Swapping residues in a nanobody against a bacterial protein

The target is a polymerase nucleotidyl transferase domain-containing protein from bacteria.

Target sequence: MNEKELLDRVAKVILETAQPRRIVLFGSRARGESNPDSDFDLLVIMPDGTCTEEIDRQIRRRLIDPHVSYDILVLTESGYHEKSQEGWLFFAEIERDGRILYAA

Starting nanobody, numbered sequentially along the chain: QVQLQESGGGLVQPGGSLRLSCAASGLTYDYYAMSWYRQAPGKERELVATTYSVIDVTQYADSVKGRFTISRDNAKNTVSLQMNSLKPEDTAVYYCNLELLNLRGDIDYWGQGTQVTVSS

The predicted pose of the binder on its target:
Amino acid sequence: MNEKELLDRVAKVILETAQPRRIVLFGSRARGESNPDSDFDLLVIMPDGTCTEEIDRQIRRRLIDPHVSYDILVLTESGYHEKSQEGWLFFAEIERDGRILYAA
Amino acid sequence: QVQLQESGGGLVQPGGSLRLSCAASGLTYDYYAMSWYRQAPGKERELVATTYSVIDVTQYADSVKGRFTISRDNAKNTVSLQMNSLKPEDTAVYYCNLELLNLRGDIDYWGQGTQVTVSS
Repeated sequence: MNEKELLDRVAKVILETAQPRRIVLFGSRARGESNPDSDFDLLVIMPDGTCTEEIDRQIRRRLIDPHVSYDILVLTESGYHEKSQEGWLFFAEIERDGRILYAA
Repeated sequence: QVQLQESGGGLVQPGGSLRLSCAASGLTYDYYAMSWYRQAPGKERELVATTYSVIDVTQYADSVKGRFTISRDNAKNTVSLQMNSLKPEDTAVYYCNLELLNLRGDIDYWGQGTQVTVSS
């Protein structure tokens, strides 16, 4: 299964599990620096008021593939905004390199 | 620079069908959404349907669900809107929109629009 097909599957699992505002690809695959074994790094931005830990658990339970590694980060809109304002390099890199796959 | 060209508008009776097409040229970025918007006289422009370049997801306004189908051909950078069971309230200018999707800011491109008129 190619990268586009894997992205399509993971996005559909997320959309069937939750009603996110955005799904963002980040990390080496978003930068075009990946190999076939690279993680799929995904940020799922949910509406404020969402229990992000429960959504994360539900998504991870449905993403079972022995050949693909997923790194899922679930935040609310305000939670993402606050973290992007704190100046951490991790979130600055998401802001620079992230690729929006879905937006509601 | 991205340019969008719509086609397929026209005059049709209630219950009829039309197929709109939008071709994008000059596109160099792989992460985008293509949408159809419509604007009736005296009304604000409203979103009708959206599809995405990377994932196979479509979204529709409630007023058109079950009647309209958006589809895309990435090889030709073309999006189509199949409009069935047309009603007089679907009368509007239909605009193709392409939005480059990135976290640093949105850049939109718009077509010139194509008129759809549904009347007896």

All structures and effects on binding described here are computed predictions, not measurements.

1. What is the expected effect of V57G on binding? It is expected to diminish binding greatly. In the starting design, V57 of the binder's CDR2 loop rests against target L15 and Y102. With glycine there, the nanobody can no longer be placed reliably on the target. Losing the side chain probably uncovers a hydrophobic patch and may also loosen the loop. The starting design remains the incumbent, the best so far and the basis for the next step.

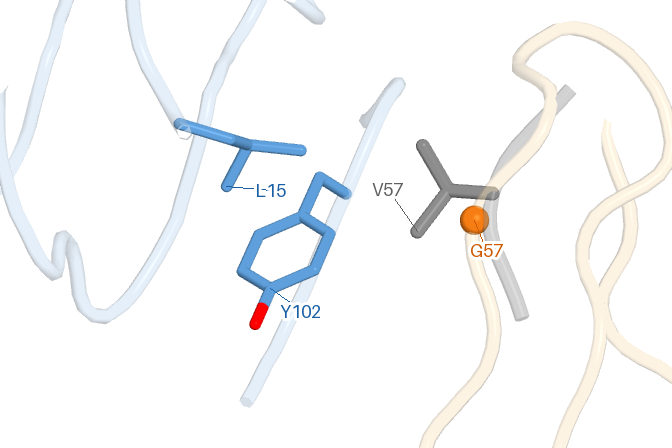
V57G beside target L15 and Y102, with the old side chain in gray, the new residue in orange and target residues in blue. Only one of the repeated predictions is pictured each time, with dashes for its possible hydrogen bonds; only those that persist from model to model count as bonds in the text.

2. Does L101I/L103M, in CDR3, do anything to binding? Yes, it is predicted to weaken it severely. Binder L101 lies against target I100, while binder L103 fills a largely nonpolar site formed by target V24, I94, E95, G98 and I100. Both swaps keep the side chains hydrophobic, yet no dependable binding arrangement emerges. Shape may therefore matter here, though neither swap can be blamed alone. Both leucines stay.

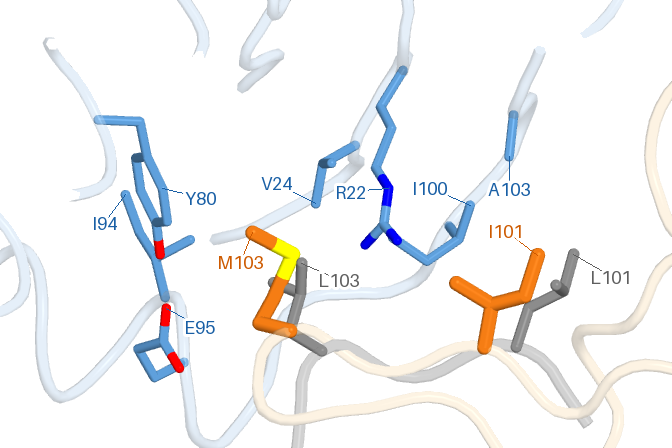
L101I/L103M with nearby target residues, including V24, I94, E95 and I100.

3. How does the L101F variant bind compared with the incumbent? It is predicted to bind more weakly. The binder's leucine touches target I100, whereas the phenylalanine variant has no well-defined position on the target. An aromatic ring may be too bulky or too rigid for this spot, and the swap is dropped.

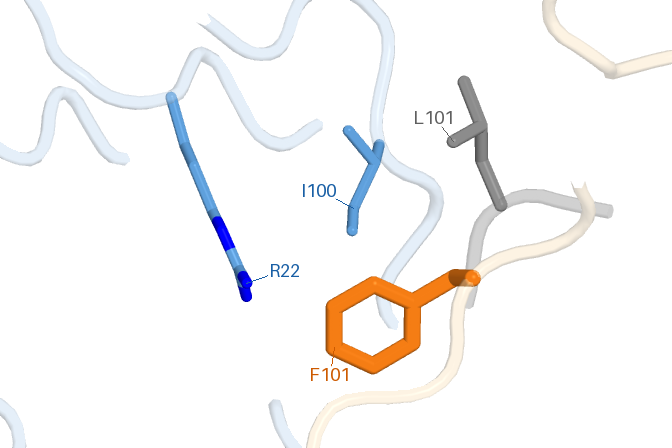
L101F overlaid on the incumbent's pose, near target R22 and I100.

4. What should we expect from L103I/R104M? Binding is expected to fall sharply. Binder L103 occupies the site around target V24 and I100, and its CDR3 neighbour R104 lies against target R96. The variant's placement is too uncertain to assign new contacts. Isoleucine branches closer to the backbone than leucine and may fit poorly, but the loss of the arginine could also contribute. Neither swap is kept.

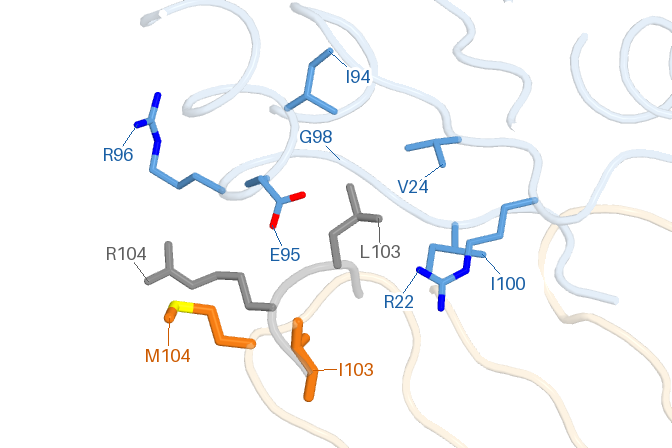
L103I/R104M overlaid on the incumbent's pose, with target V24, I94, R96 and I100 among the residues drawn.

5. Does Y52F make any difference to binding? Yes, it strengthens predicted binding. In CDR2, binder Y52 leans on target Y102 and forms a hydrogen bond to the backbone of target A103. Phenylalanine gives up that bond but makes close contact with both residues. The ring seems to be the useful part, and the hydroxyl's bond may not repay the cost of removing it from water. This variant becomes the incumbent.

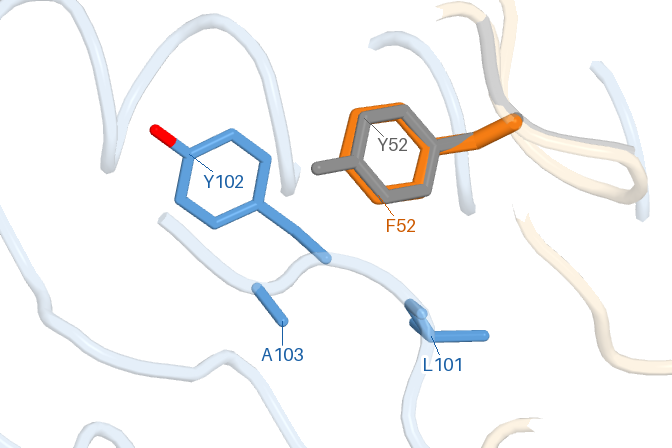
Y52F beside target L101, Y102 and A103.

6. How does A33S/L103F compare with the incumbent? It is modelled as binding more tightly. Binder position 33, in CDR1, has no persistent contact with the target as either alanine or serine. Binder F103 keeps the leucine's contacts with target V24, E95, G98 and I100, though not with I94. A broad ring plausibly fills this site better, but an indirect contribution from S33 cannot be excluded. Both swaps are carried forward.

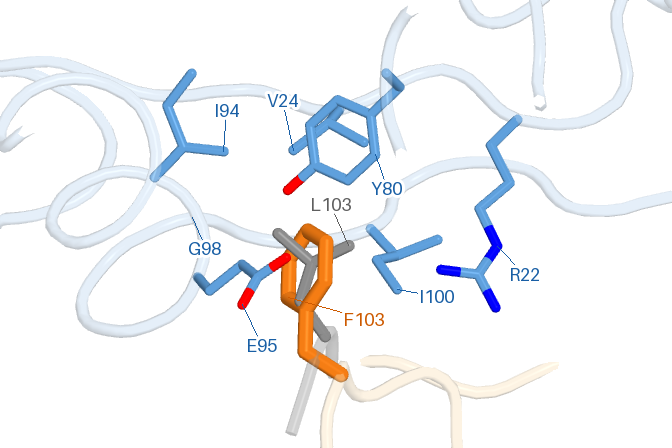
L103F among target residues including V24, E95, G98 and I100.

7. What is Y31F/D56S expected to do to binding? The prediction is a large loss. Binder Y31, in CDR1, sits against target R99 and L101, and the backbone of binder D56, in CDR2, forms a hydrogen bond with target D8. The pair removes a hydroxyl from one loop and a negative charge from the other, leaving no convincing model of the complex. This step cannot separate the two effects, and the incumbent stands.

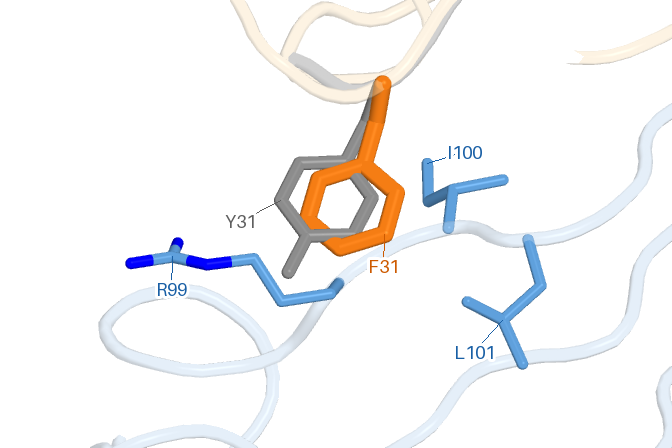
Y31F overlaid on the incumbent's pose, beside target R99, I100 and L101.

8. Does D56S on its own affect binding at all? Yes, computed binding is much weaker. Binder D56 reaches target D8 through its backbone, which serine could also do, yet the variant finds no reliable position on the target. That contact does not explain the loss. Aspartate may help shape the CDR2 turn or complement target K12, with which it forms a salt bridge in the starting design. D56 stays.

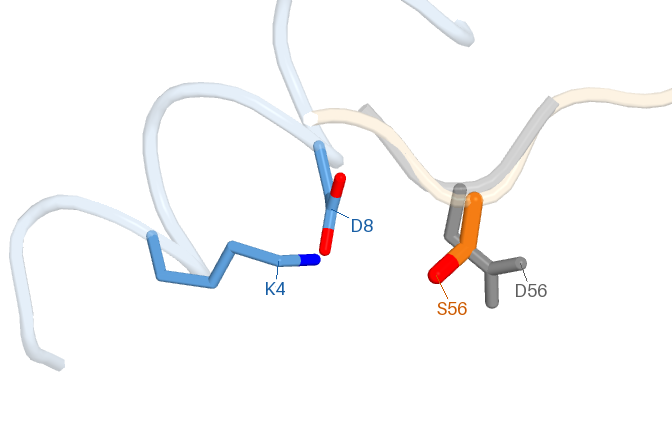
D56S overlaid on the incumbent's pose, near target K4 and D8.

9. How well does T28D/Y31F bind relative to the incumbent? It is expected to bind far more weakly. Binder T28 has no lasting contact with the target, while Y31, in the same CDR1 loop, meets target R99 and L101. The variant's contacts cannot be read with any certainty. The added charge, the missing tyrosine hydroxyl or both could be responsible, and the pair is discarded.

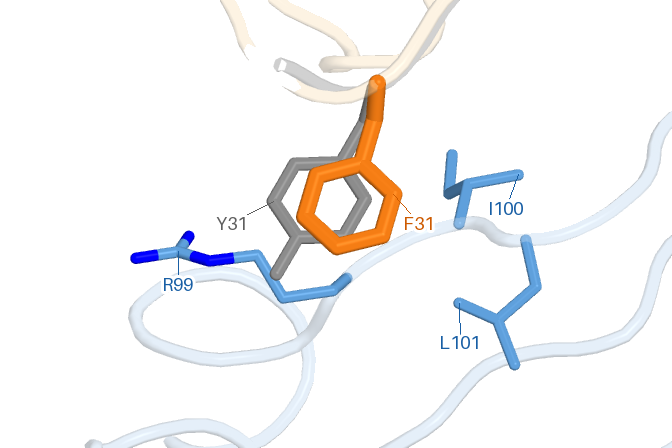
Y31F superimposed on the incumbent's pose, with target R99, I100 and L101.

10. What effect should S53G/E99R have? It is expected to enhance binding. Neither binder position touches the target consistently, before or after, but contacts shift elsewhere. Binder L101 gains target A103, binder F103 gains target I94, and binder D106 forms a salt bridge with target R22, while binder I55 loses target L7. Glycine's flexibility in CDR2 and the charge reversal in CDR3 may let the loops settle differently, though their separate roles are unknown. The incumbent now includes both.

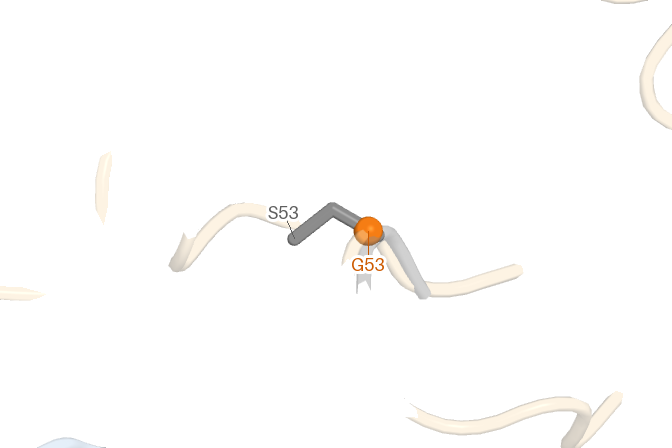
S53G, with no target residue close enough to be drawn.

11. Does Y31F/D56S change binding in this new background? Yes, it is predicted to weaken it. Binder F31 still meets target R99 and L101. Binder S56 keeps the backbone hydrogen bond to target D8 and adds hydrogen bonds to target D8 and K12. These contacts do not account for the decline, which shows that extra hydrogen bonds need not improve a design. The pair is set aside again.

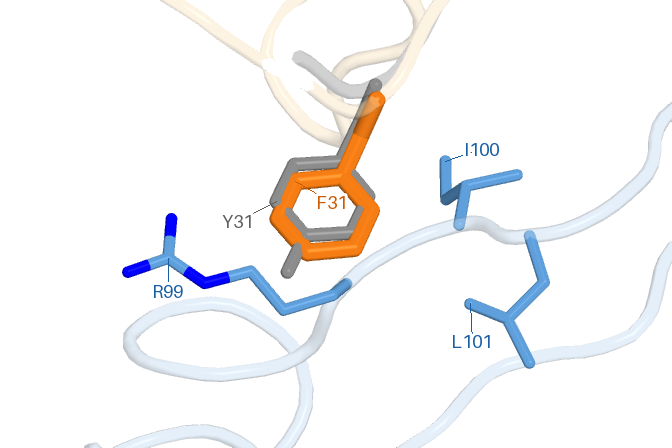
Y31F next to target R99, I100 and L101.

12. How does V57K/F103I bind compared with the incumbent? Its predicted binding is far weaker. Binder V57 covers target L15 and Y102, and binder F103 now touches target V24, Y80, I94, E95, G98 and I100. No trustworthy arrangement is found for the variant. Lysine brings a charge to a hydrophobic patch, and isoleucine replaces a broad ring with a smaller, branched group, so either could do harm. The incumbent is unchanged.

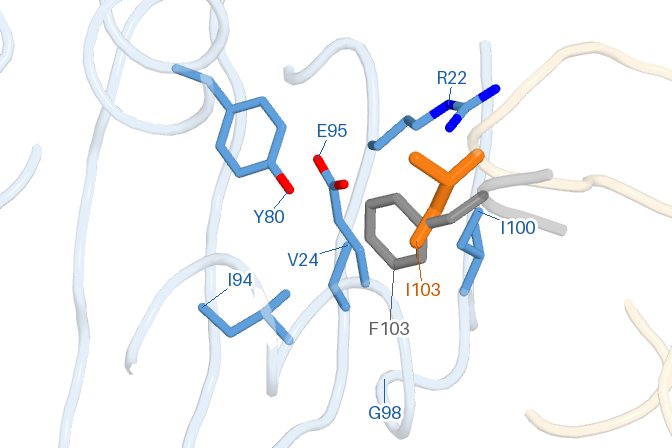
F103I overlaid on the incumbent's pose, among target residues including V24, Y80, I94 and I100.

13. What is the expected result of F52S/D106P? Binding is expected to drop steeply. Binder F52 lies against target Y102 and A103, and binder D106, in CDR3, pairs with target R22. After the swaps, the nanobody's position is unresolved. Serine lacks the ring's nonpolar surface, while proline cannot form a salt bridge and restricts the backbone. Either change might explain the result, and neither is adopted.

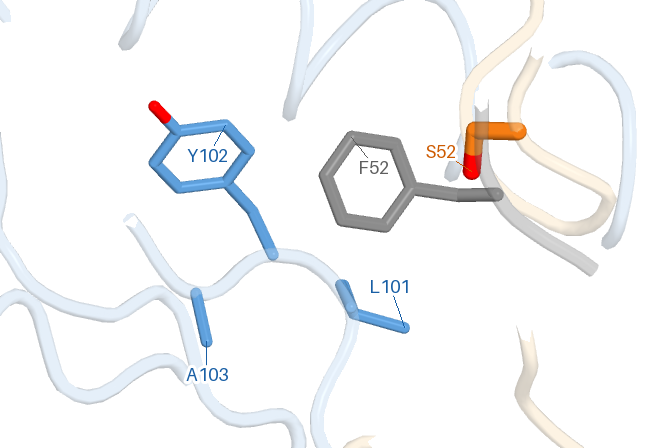
F52S beside target L101, Y102 and A103.

14. Does Y31F alone do anything to binding? Yes, it weakens modelled binding. Tyrosine and phenylalanine both contact target R99 and L101, so the contacts offer no explanation. The isolated swap does suggest that the hydroxyl is useful, perhaps because it suits the polar surroundings of target R99. The same chemical change is favored at binder position 52, so each tyrosine has to be judged in its own setting. Y31 is retained.

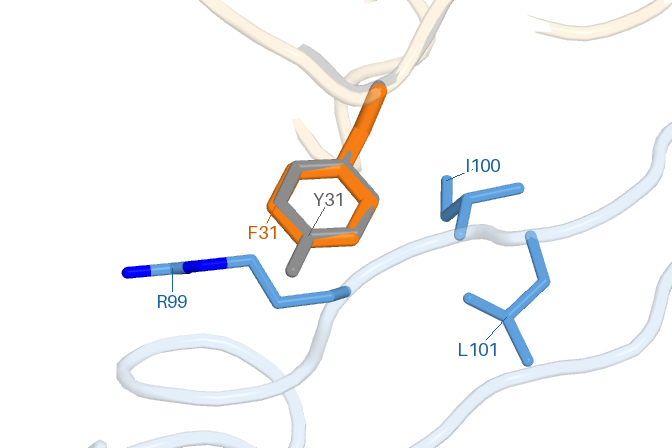
Y31F with target R99, I100 and L101.

15. How does the F52G variant compare with the incumbent? It is predicted to bind much more weakly. Glycine removes the binder ring that rests on target Y102 and A103, and the complex loses any clear arrangement. Lost packing is a likely cause, and a second glycine beside binder G53 may also make CDR2 too mobile. F52 stays.

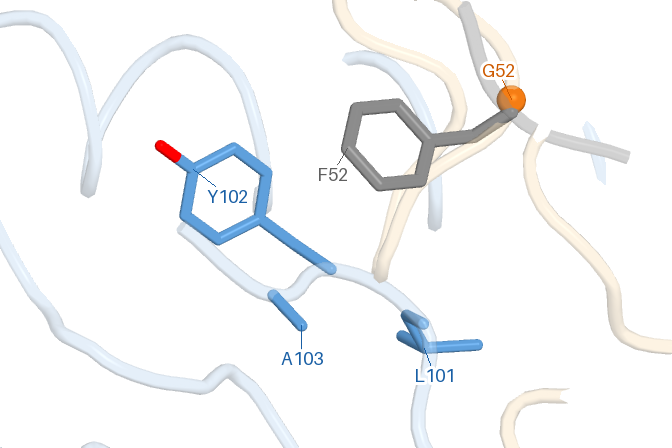
F52G overlaid on the incumbent's pose, near target L101, Y102 and A103.

16. What effect is F52M/D56S expected to have? It is expected to reduce binding greatly. In the incumbent, binder F52 contacts target Y102 and A103, and the backbone of binder D56 bonds to target D8. The variant cannot be positioned with confidence. Flexible methionine may be a poor substitute for a flat ring, but D56S is already damaging alone in step 8, so methionine's share is unclear. Neither swap is kept.

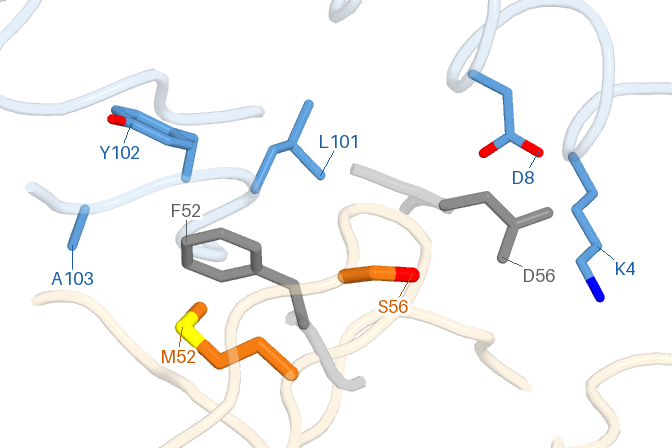
F52M/D56S with target K4, D8, L101, Y102 and A103.

The best design overall is the incumbent from step 10. It carries A33S/Y52F/S53G/E99R/L103F and is predicted to bind far better than the starting nanobody.

Final sequence: QVQLQESGGGLVQPGGSLRLSCAASGLTYDYYSMSWYRQAPGKERELVATTFGVIDVTQYADSVKGRFTISRDNAKNTVSLQMNSLKPEDTAVYYCNLRLLNFRGDIDYWGQGTQVTVSS

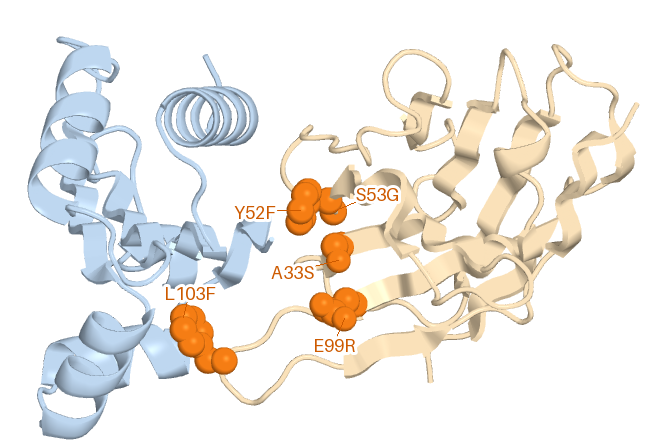
The whole final complex, with the target in pale blue, the binder in pale orange and side chains that differ from the start as orange spheres.

The predictions favor a binder that covers the target strand from R99 to A103, and the helices beside it, with well-fitted hydrophobic side chains. In CDR2, this means phenylalanine at 52 against target Y102 and A103, and valine at 57 against target L15 and Y102. Binder V54 and I55 extend that surface and Q59 forms a hydrogen bond to target Y102, though no step varies these three. In CDR3, the favored design has leucine at 101 against target I100 and A103, and phenylalanine at 103 in the site lined by target V24, Y80, I94 and I100. The evidence for that phenylalanine comes paired with binder S33.

Around this core, the predictions favor binder tyrosine at 31 and aspartate at 56. They also favor binder G53 and R99 together, a pair accompanied by a salt bridge from binder D106 to target R22. They argue against glycine at binder positions 52 or 57, phenylalanine at 31 or 101, and serine at 56. Isoleucine or methionine at 103, lysine at 57, serine or methionine at 52 and proline at 106 also call for caution, although each is tested only alongside another swap.